Interviewer: The target is bacterial ferritin, with this sequence: MISKALQKELIIQLNKEFHSAYIYLGMSAYSSKEGFNGAASWFLIQYQEEVSHGMKLFKYLEDQNVELSLPTIDAVKVEYKSLLDVFKKSLAHEQTMTKNLNNLSDLAMKDKDHATYNLLQWYVTEQVEEEATVGEIIDHIKLVGDNGYGLYTIDKELASRSFVDPTQE

The starting minibinder is: GNSPNVTARPEKSEEPGRYIIYVNEDGKPLTAKISKEFLEAMIEAFERELRERDDPQAREVYEALKRALEEIKRRYGE

A model of the two together, with the target as the first chain:
Amino acid sequence: MISKALQKELIIQLNKEFHSAYIYLGMSAYSSKEGFNGAASWFLIQYQEEVSHGMKLFKYLEDQNVELSLPTIDAVKVEYKSLLDVFKKSLAHEQTMTKNLNNLSDLAMKDKDHATYNLLQWYVTEQVEEEATVGEIIDHIKLVGDNGYGLYTIDKELASRSFVDPTQE
Amino acid sequence: GNSPNVTARPEKSEEPGRYIIYVNEDGKPLTAKISKEFLEAMIEAFERELRERDDPQAREVYEALKRALEEIKRRYGE
Repeated sequence: MISKALQKELIIQLNKEFHSAYIYLGMSAYSSKEGFNGAASWFLIQYQEEVSHGMKLFKYLEDQNVELSLPTIDAVKVEYKSLLDVFKKSLAHEQTMTKNLNNLSDLAMKDKDHATYNLLQWYVTEQVEEEATVGEIIDHIKLVGDNGYGLYTIDKELASRSFVDPTQE
Repeated sequence: GNSPNVTARPEKSEEPGRYIIYVNEDGKPLTAKISKEFLEAMIEAFERELRERDDPQAREVYEALKRALEEIKRRYGE
């Protein structure tokens, strides 16, 4: 049985997962407007992944008979200075999500809530991969700087991503 | 400025053909995980840019990337 305090924090996290999807939708829109169609596709796939993260948590809370509230999802500002900037902001966002999930994991452990702790470890593992992937993209962009052919090469590589539902298994 | 320092080594993971490259760009150290194929694509991109526009900073990065590729070929048999 999930504690009332942990239920409240999980509902906040559910909201943050869908807000994360909204953030990535904005990043996709920015990238498309700037002519980086590969990055736009990459962020749209990230949007789909964040929706799947939200749905996984939503299903868990339903299975645990948590009374859900679905508060307002905050607006997203679509304001970025460059391809480098949008990916740096993606990394910062993921790092904030990682911190939130670590705090939730600590609370679940304090409550001796093994089911919730186990659920959260799936998210913690996902964050390791998400931060590493975005960090690698940032490093590639830094290497090329403002080299137009280099940015085109990176954008082409980003376009090769396909959506694979990470919640399978 | 200073010439970039370059090293390359295999990424320890089970991903053959991937490397960690180290580039010091005007006193800013950069580390990147990159496949050999993507490194080759980046070198080609810099070659195209430098043919149209001789930018000293772009040339510095280009030479560093070439040294990383040469180190990969010499040390790791690729």

Designer: All structures and binding outcomes here are computed, and none has been measured experimentally.

Interviewer: Does the binder hold ferritin better with F38M and A45I?

Designer: No, predicted binding is worse, so the starting sequence remains the template, the best design so far. In the binder's first helix, F38 lies against ferritin's H140, T153, I154 and E157, while A45 meets its Y149. With a flexible methionine and a bulkier isoleucine there, the binder has no reliable placement. Neither substitution can be blamed alone.

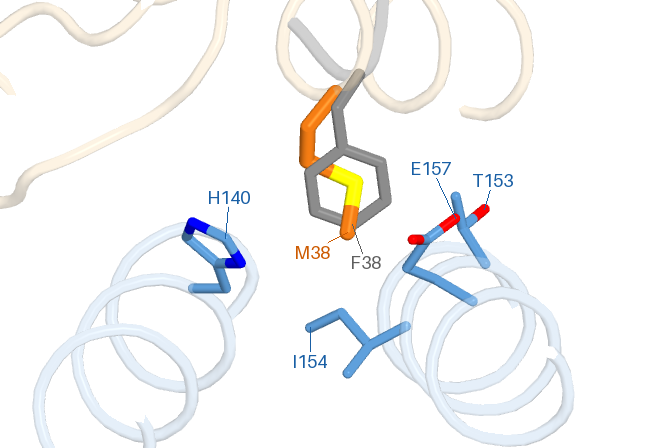
F38M beside target H140, T153, I154 and E157, with the old side chain gray, the new one orange and target residues blue. Each close-up shows one of several predicted models, with close polar atoms joined by dashes; a bond that most other predictions lack is treated as absent in the text.

Interviewer: Should F38Q go into affinity maturation?

Designer: No, it is predicted to undermine binding severely, and the model no longer settles on a binding position. Glutamine puts a polar amide where the ring covered the target's patch around I154, which suggests that this site needs a hydrophobic side chain.

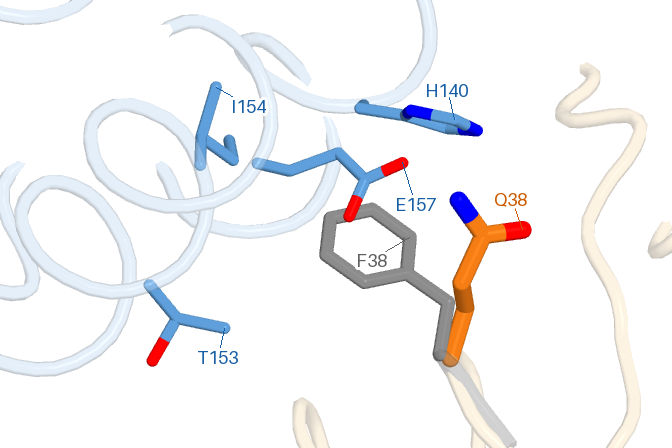
F38Q, laid onto the earlier design's pose, with target H140, T153, I154 and E157.

Interviewer: Is E49L tolerated without loss of affinity?

Designer: Yes, and predicted affinity even improves greatly, making this the new template. Both side chains rest against target N147 from the first helix. With leucine, however, binder A45 gains a backbone hydrogen bond to N147, and binder R53 forms a salt bridge with target D146. Removing a negative charge near that acidic loop may let the helix sit more snugly.

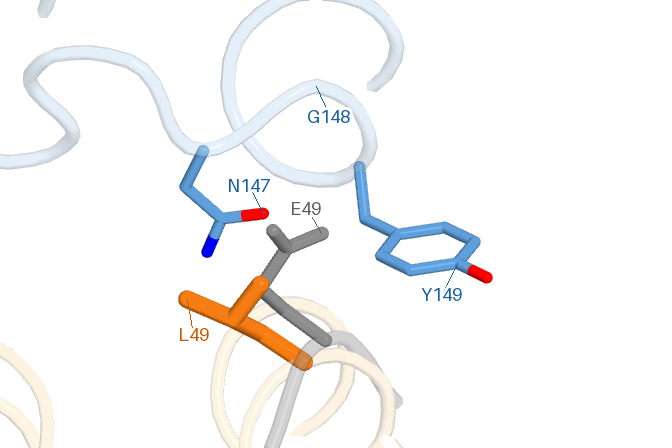
E49L beside target N147, G148 and Y149.

Interviewer: Does R53N make the binder bind better?

Designer: No, binding is expected to be worse, so arginine stays. From its loop in the binder, the shorter, neutral asparagine makes no lasting contact with ferritin. The salt bridge to target D146 disappears, as does the hydrogen bond from binder A45 to target N147. Either loss could contribute.

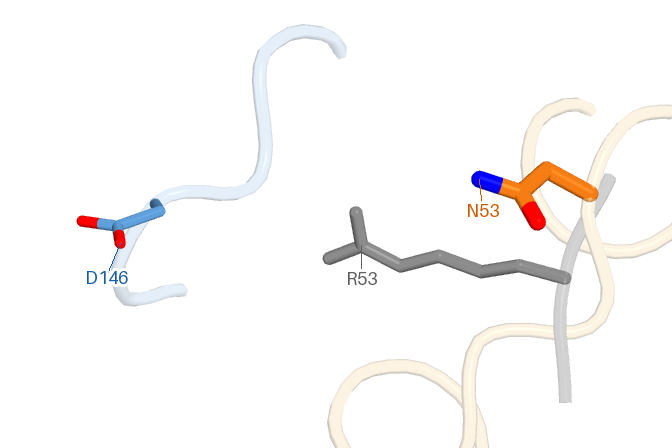
R53N shown with target D146.

Interviewer: Does V61K belong in the maturation round?

Designer: Yes, it gives a large predicted boost and joins the template. Valine, in the binder's second helix, only grazes target L143, whereas lysine hydrogen-bonds to that residue's backbone. Its length probably brings the amino group within reach of a carbonyl oxygen. The gain comes even though binder V23 and K33 lose their packing against target L143 and E136, respectively.

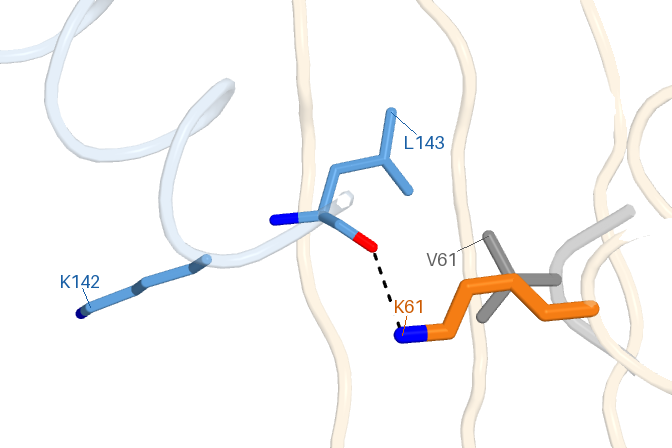
V61K beside target K142 and L143.

Interviewer: Can the binder take T31E and R48W without losing affinity?

Designer: Yes, computed affinity is about the same, and the template stays as it is. On the binder's third strand, glutamate skims target D139 just as threonine does. In the first helix, tryptophan takes over arginine's contact with target Y149. Binder A32 also settles against D139, but the pair brings no net benefit.

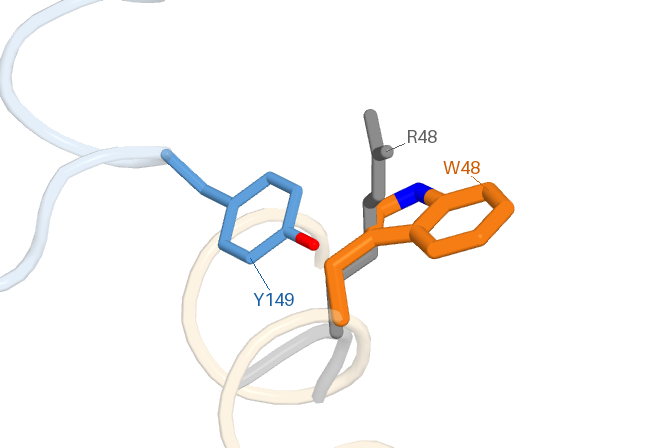
R48W beside target Y149.

Interviewer: Is binding better with F46L?

Designer: No, it is predicted to be far worse, so phenylalanine is kept. Its ring extends from the first helix onto target V144. Leucine loses that contact and only brushes target N147. Being hydrophobic is apparently not enough here, and the ring's reach and shape seem to matter.

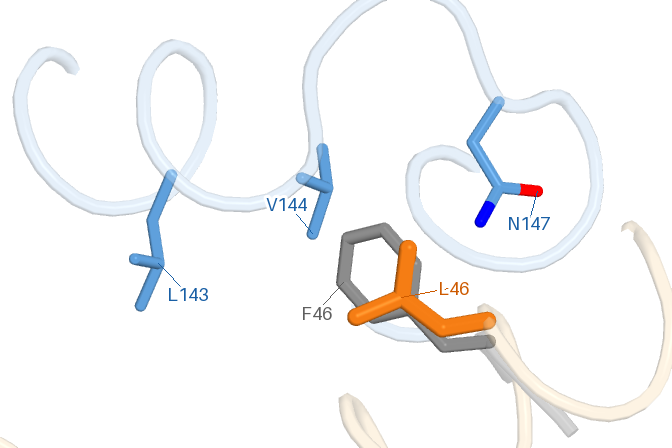
F46L with target L143, V144 and N147.

Interviewer: Should L30Y and E52K be taken into maturation?

Designer: No, together they weaken modeled binding. On the third strand, binder L30 lies across target D139, K142 and L143. Tyrosine gives up D139 but hydrogen-bonds to the backbone of K142. In the first helix, binder E52 both hydrogen-bonds to and leans on target Y149, which lysine hardly reaches. That loss may outweigh the gains, including a bond from binder K61 to the same backbone, but the two substitutions aren't separated.

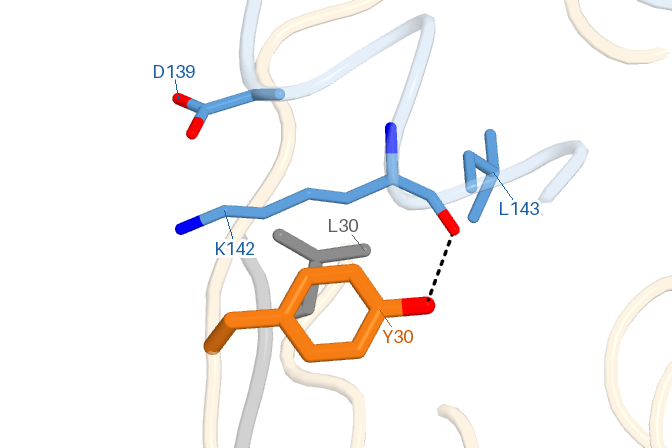
L30Y with target D139, K142 and L143.

Interviewer: Is affinity preserved with I34N?

Designer: No, predicted affinity falls sharply, and the substitution is dropped. Isoleucine, on the third strand, has only marginal contact with target H140, while asparagine hydrogen-bonds to it. Binder T31 also gains a backbone bond to target D139, although binder D55 ends up near the like-charged target D146. These contacts don't readily explain so large a fall. Perhaps isoleucine supports the binder's own hydrophobic core, where an amide would be costly to bury.

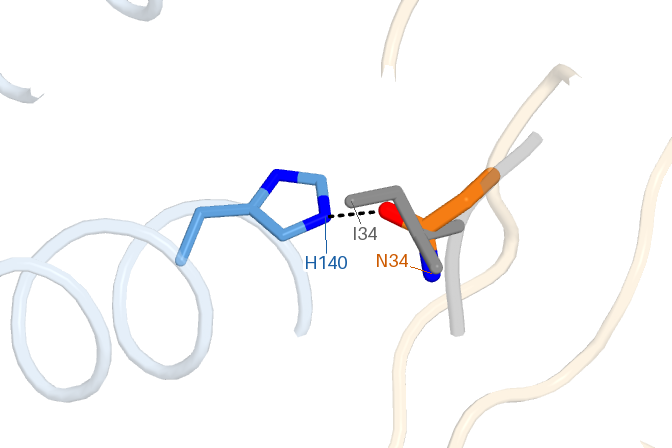
I34N beside target H140.

Interviewer: Does the design with A45H and F46L bind better?

Designer: No, it is computed to bind far worse and is set aside. In the template, binder A45 meets target N147 and Y149, and binder F46 covers target V144. The new design cannot be placed with confidence, so its contacts are unknown. F46L is already very damaging alone, which leaves the histidine's effect unclear.

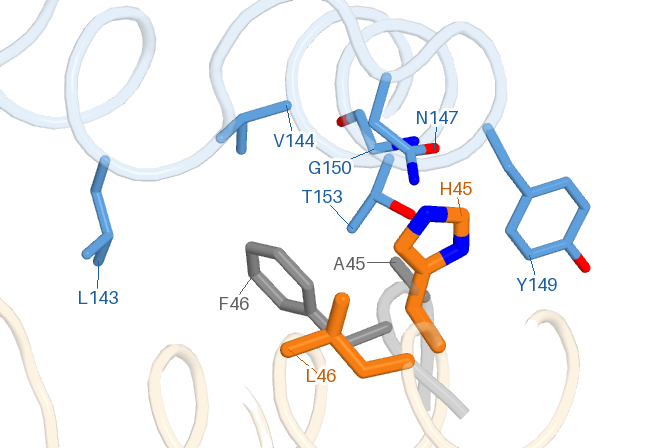
A45H and F46L with target L143, V144, N147, Y149, G150 and T153.

Interviewer: Are V23F and E52F worth including in maturation?

Designer: No, the pair is expected to undermine binding. On the second strand, binder F23 makes fuller contact with target L143 than valine does. But binder F52 cannot form glutamate's hydrogen bond to target Y149 and scarcely meets the ring, while binder M42 loses target I154. Both designs that replace E52 fare worse, hinting that its hydrogen bond matters, though neither isolates it.

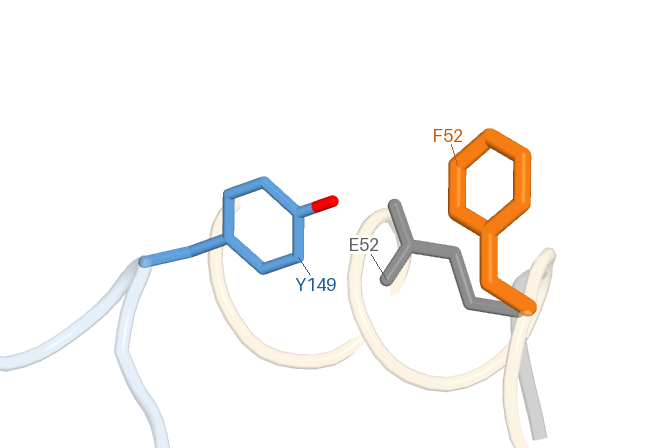
E52F beside target Y149.

Interviewer: Is E47K tolerated?

Designer: Yes, with predicted affinity essentially unchanged, so the template keeps glutamate. Although this position is in the binder's first helix, neither side chain engages ferritin consistently. That probably explains why even a charge reversal makes so little difference.

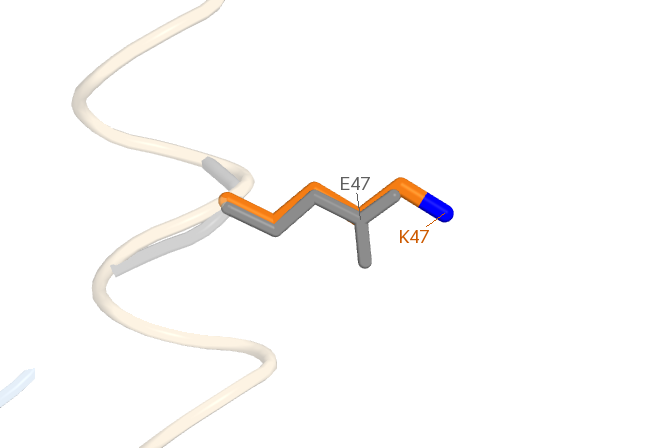
E47K, with no target residue close enough to be drawn.

Interviewer: Does the binder do better with I34M and M42I?

Designer: Yes, predicted binding is better, and both enter the template. Binder M34 stays hydrophobic and lightly touches target L143 as well as H140. In the first helix, binder I42 keeps methionine's contact with target V144 but trades H140 and I154 for T153. Binder V23 also regains its packing against L143. A better fit of nonpolar surfaces is plausible, with the credit belonging to the pair.

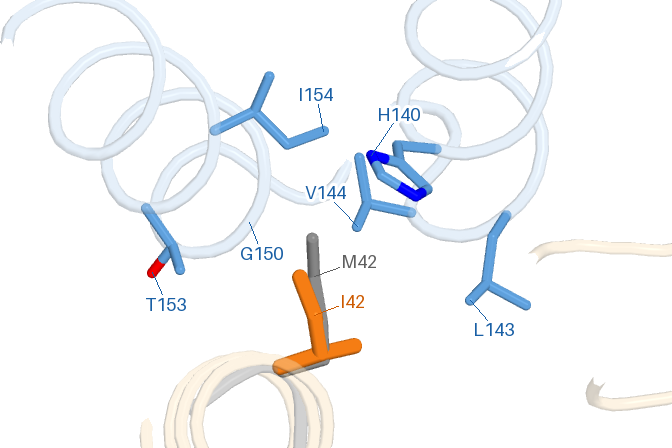
M42I with target H140, L143, V144, G150, T153 and I154.

Interviewer: Should R48Y go into the maturation round?

Designer: It is optional, since modeled binding seems unaffected, and the template keeps arginine. Tyrosine rests against target Y149, as arginine and tryptophan do. Each offers a broad surface to that ring, which may be all this position needs.

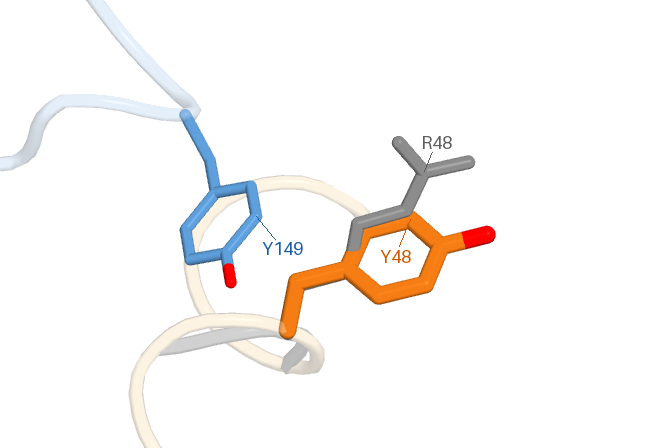
R48Y beside target Y149.

Interviewer: Does affinity hold up with R18K and F38L together?

Designer: Yes, it is predicted to stay about level, and neither is adopted. On the second strand, lysine preserves arginine's salt bridge with target E136. Binder L38 keeps target H140 and E157 but lets go of T153 and I154. New packing by binder K33 on E136 and binder M34 on H140 may compensate, although binder E15 comes near the similarly charged E136.

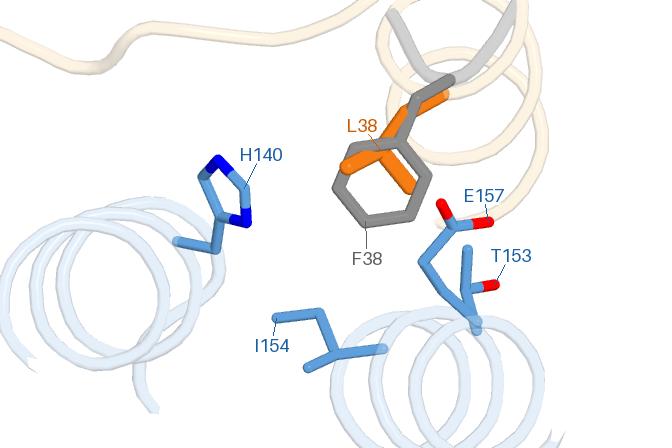
F38L from the paired design, with target H140, T153, I154 and E157.

Interviewer: Is binding any better with R18K alone?

Designer: No, it is computed to be about the same, so arginine remains. The salt bridge to target E136 persists, and binder K33 again leans on that glutamate. Either positively charged side chain appears to serve.

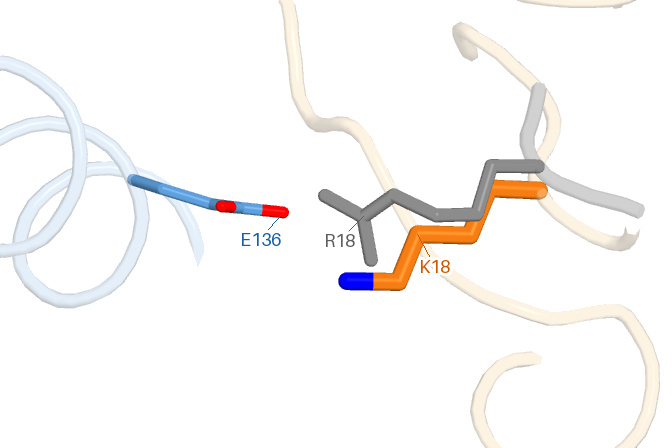
R18K beside target E136.

Interviewer: And should F38L alone go forward?

Designer: It is optional, with no clear change in expected binding, and the template retains phenylalanine. Leucine again holds target H140 and E157 while losing T153 and I154. Nearby, binder M34 closes onto H140, and binder I42 shifts from target T153 to L143. Given the glutamine result, hydrophobic character seems more important here than an aromatic ring, at least with these neighbors.

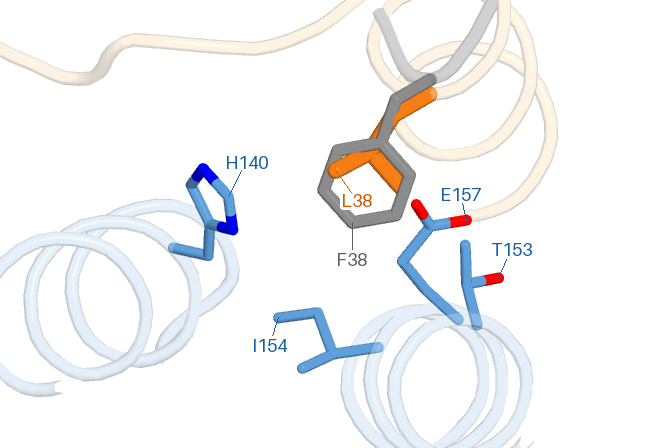
F38L alone, with target H140, T153, I154 and E157.

Interviewer: Is L49H tolerated without a cost in affinity?

Designer: Yes, predicted affinity is about the same, and leucine stays in the template. Histidine also rests against target N147. Since it is mostly neutral, the earlier gain at this position may owe more to removing glutamate than to adding leucine. The salt bridge between binder R53 and target D146 is lost without evident cost, so that bridge alone may not explain the R53N result.

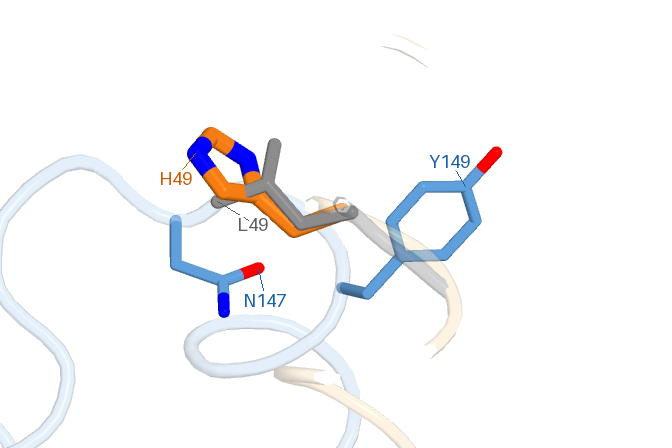
L49H with target N147 and Y149.

Interviewer: Which design is best overall?

Designer: The one carrying I34M, M42I, E49L and V61K. It is predicted to bind far better than the start, and its interface is modeled with confidence. Its sequence is: GNSPNVTARPEKSEEPGRYIIYVNEDGKPLTAKMSKEFLEAIIEAFERLLRERDDPQAREKYEALKRALEEIKRRYGE

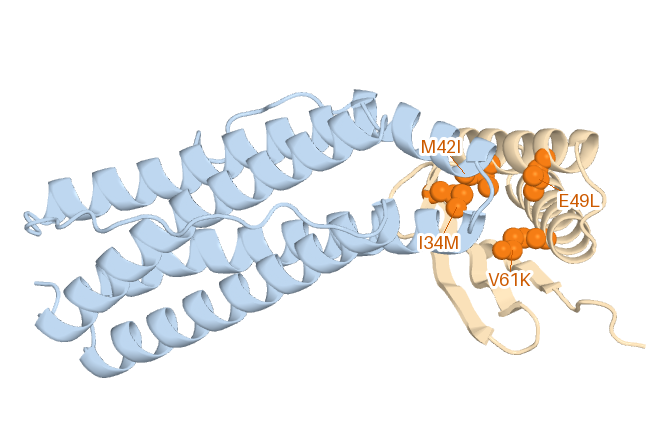
The whole final complex, with ferritin pale blue, the binder pale orange and side chains that differ from the start as orange spheres.

Interviewer: What does this target want from a binder?

Designer: The predictions favor hydrophobic coverage of ferritin's helical surface around H140, L143, V144, T153 and I154. On the binder, that means phenylalanine at 46, phenylalanine or leucine at 38, and M34 paired with I42, with V23 and L30 lying against target L143. They also favor lysine at binder position 61 to reach the backbone of that leucine.

Near the target's D146 and N147 loop, they prefer leucine or histidine at binder position 49 and arginine over asparagine at 53. Binder A45 and E52, both beside target Y149, look worth keeping, though that evidence comes from paired substitutions. There is more freedom at binder position 18, which takes arginine or lysine, at 48, which takes arginine or a large aromatic, and at 47, which takes either charge.

The predictions argue against glutamate at 49, a polar amide at 34 or 38, and shrinking F46 to leucine. They also suggest caution about any new hydrogen bond that comes at the price of a hydrophobic side chain.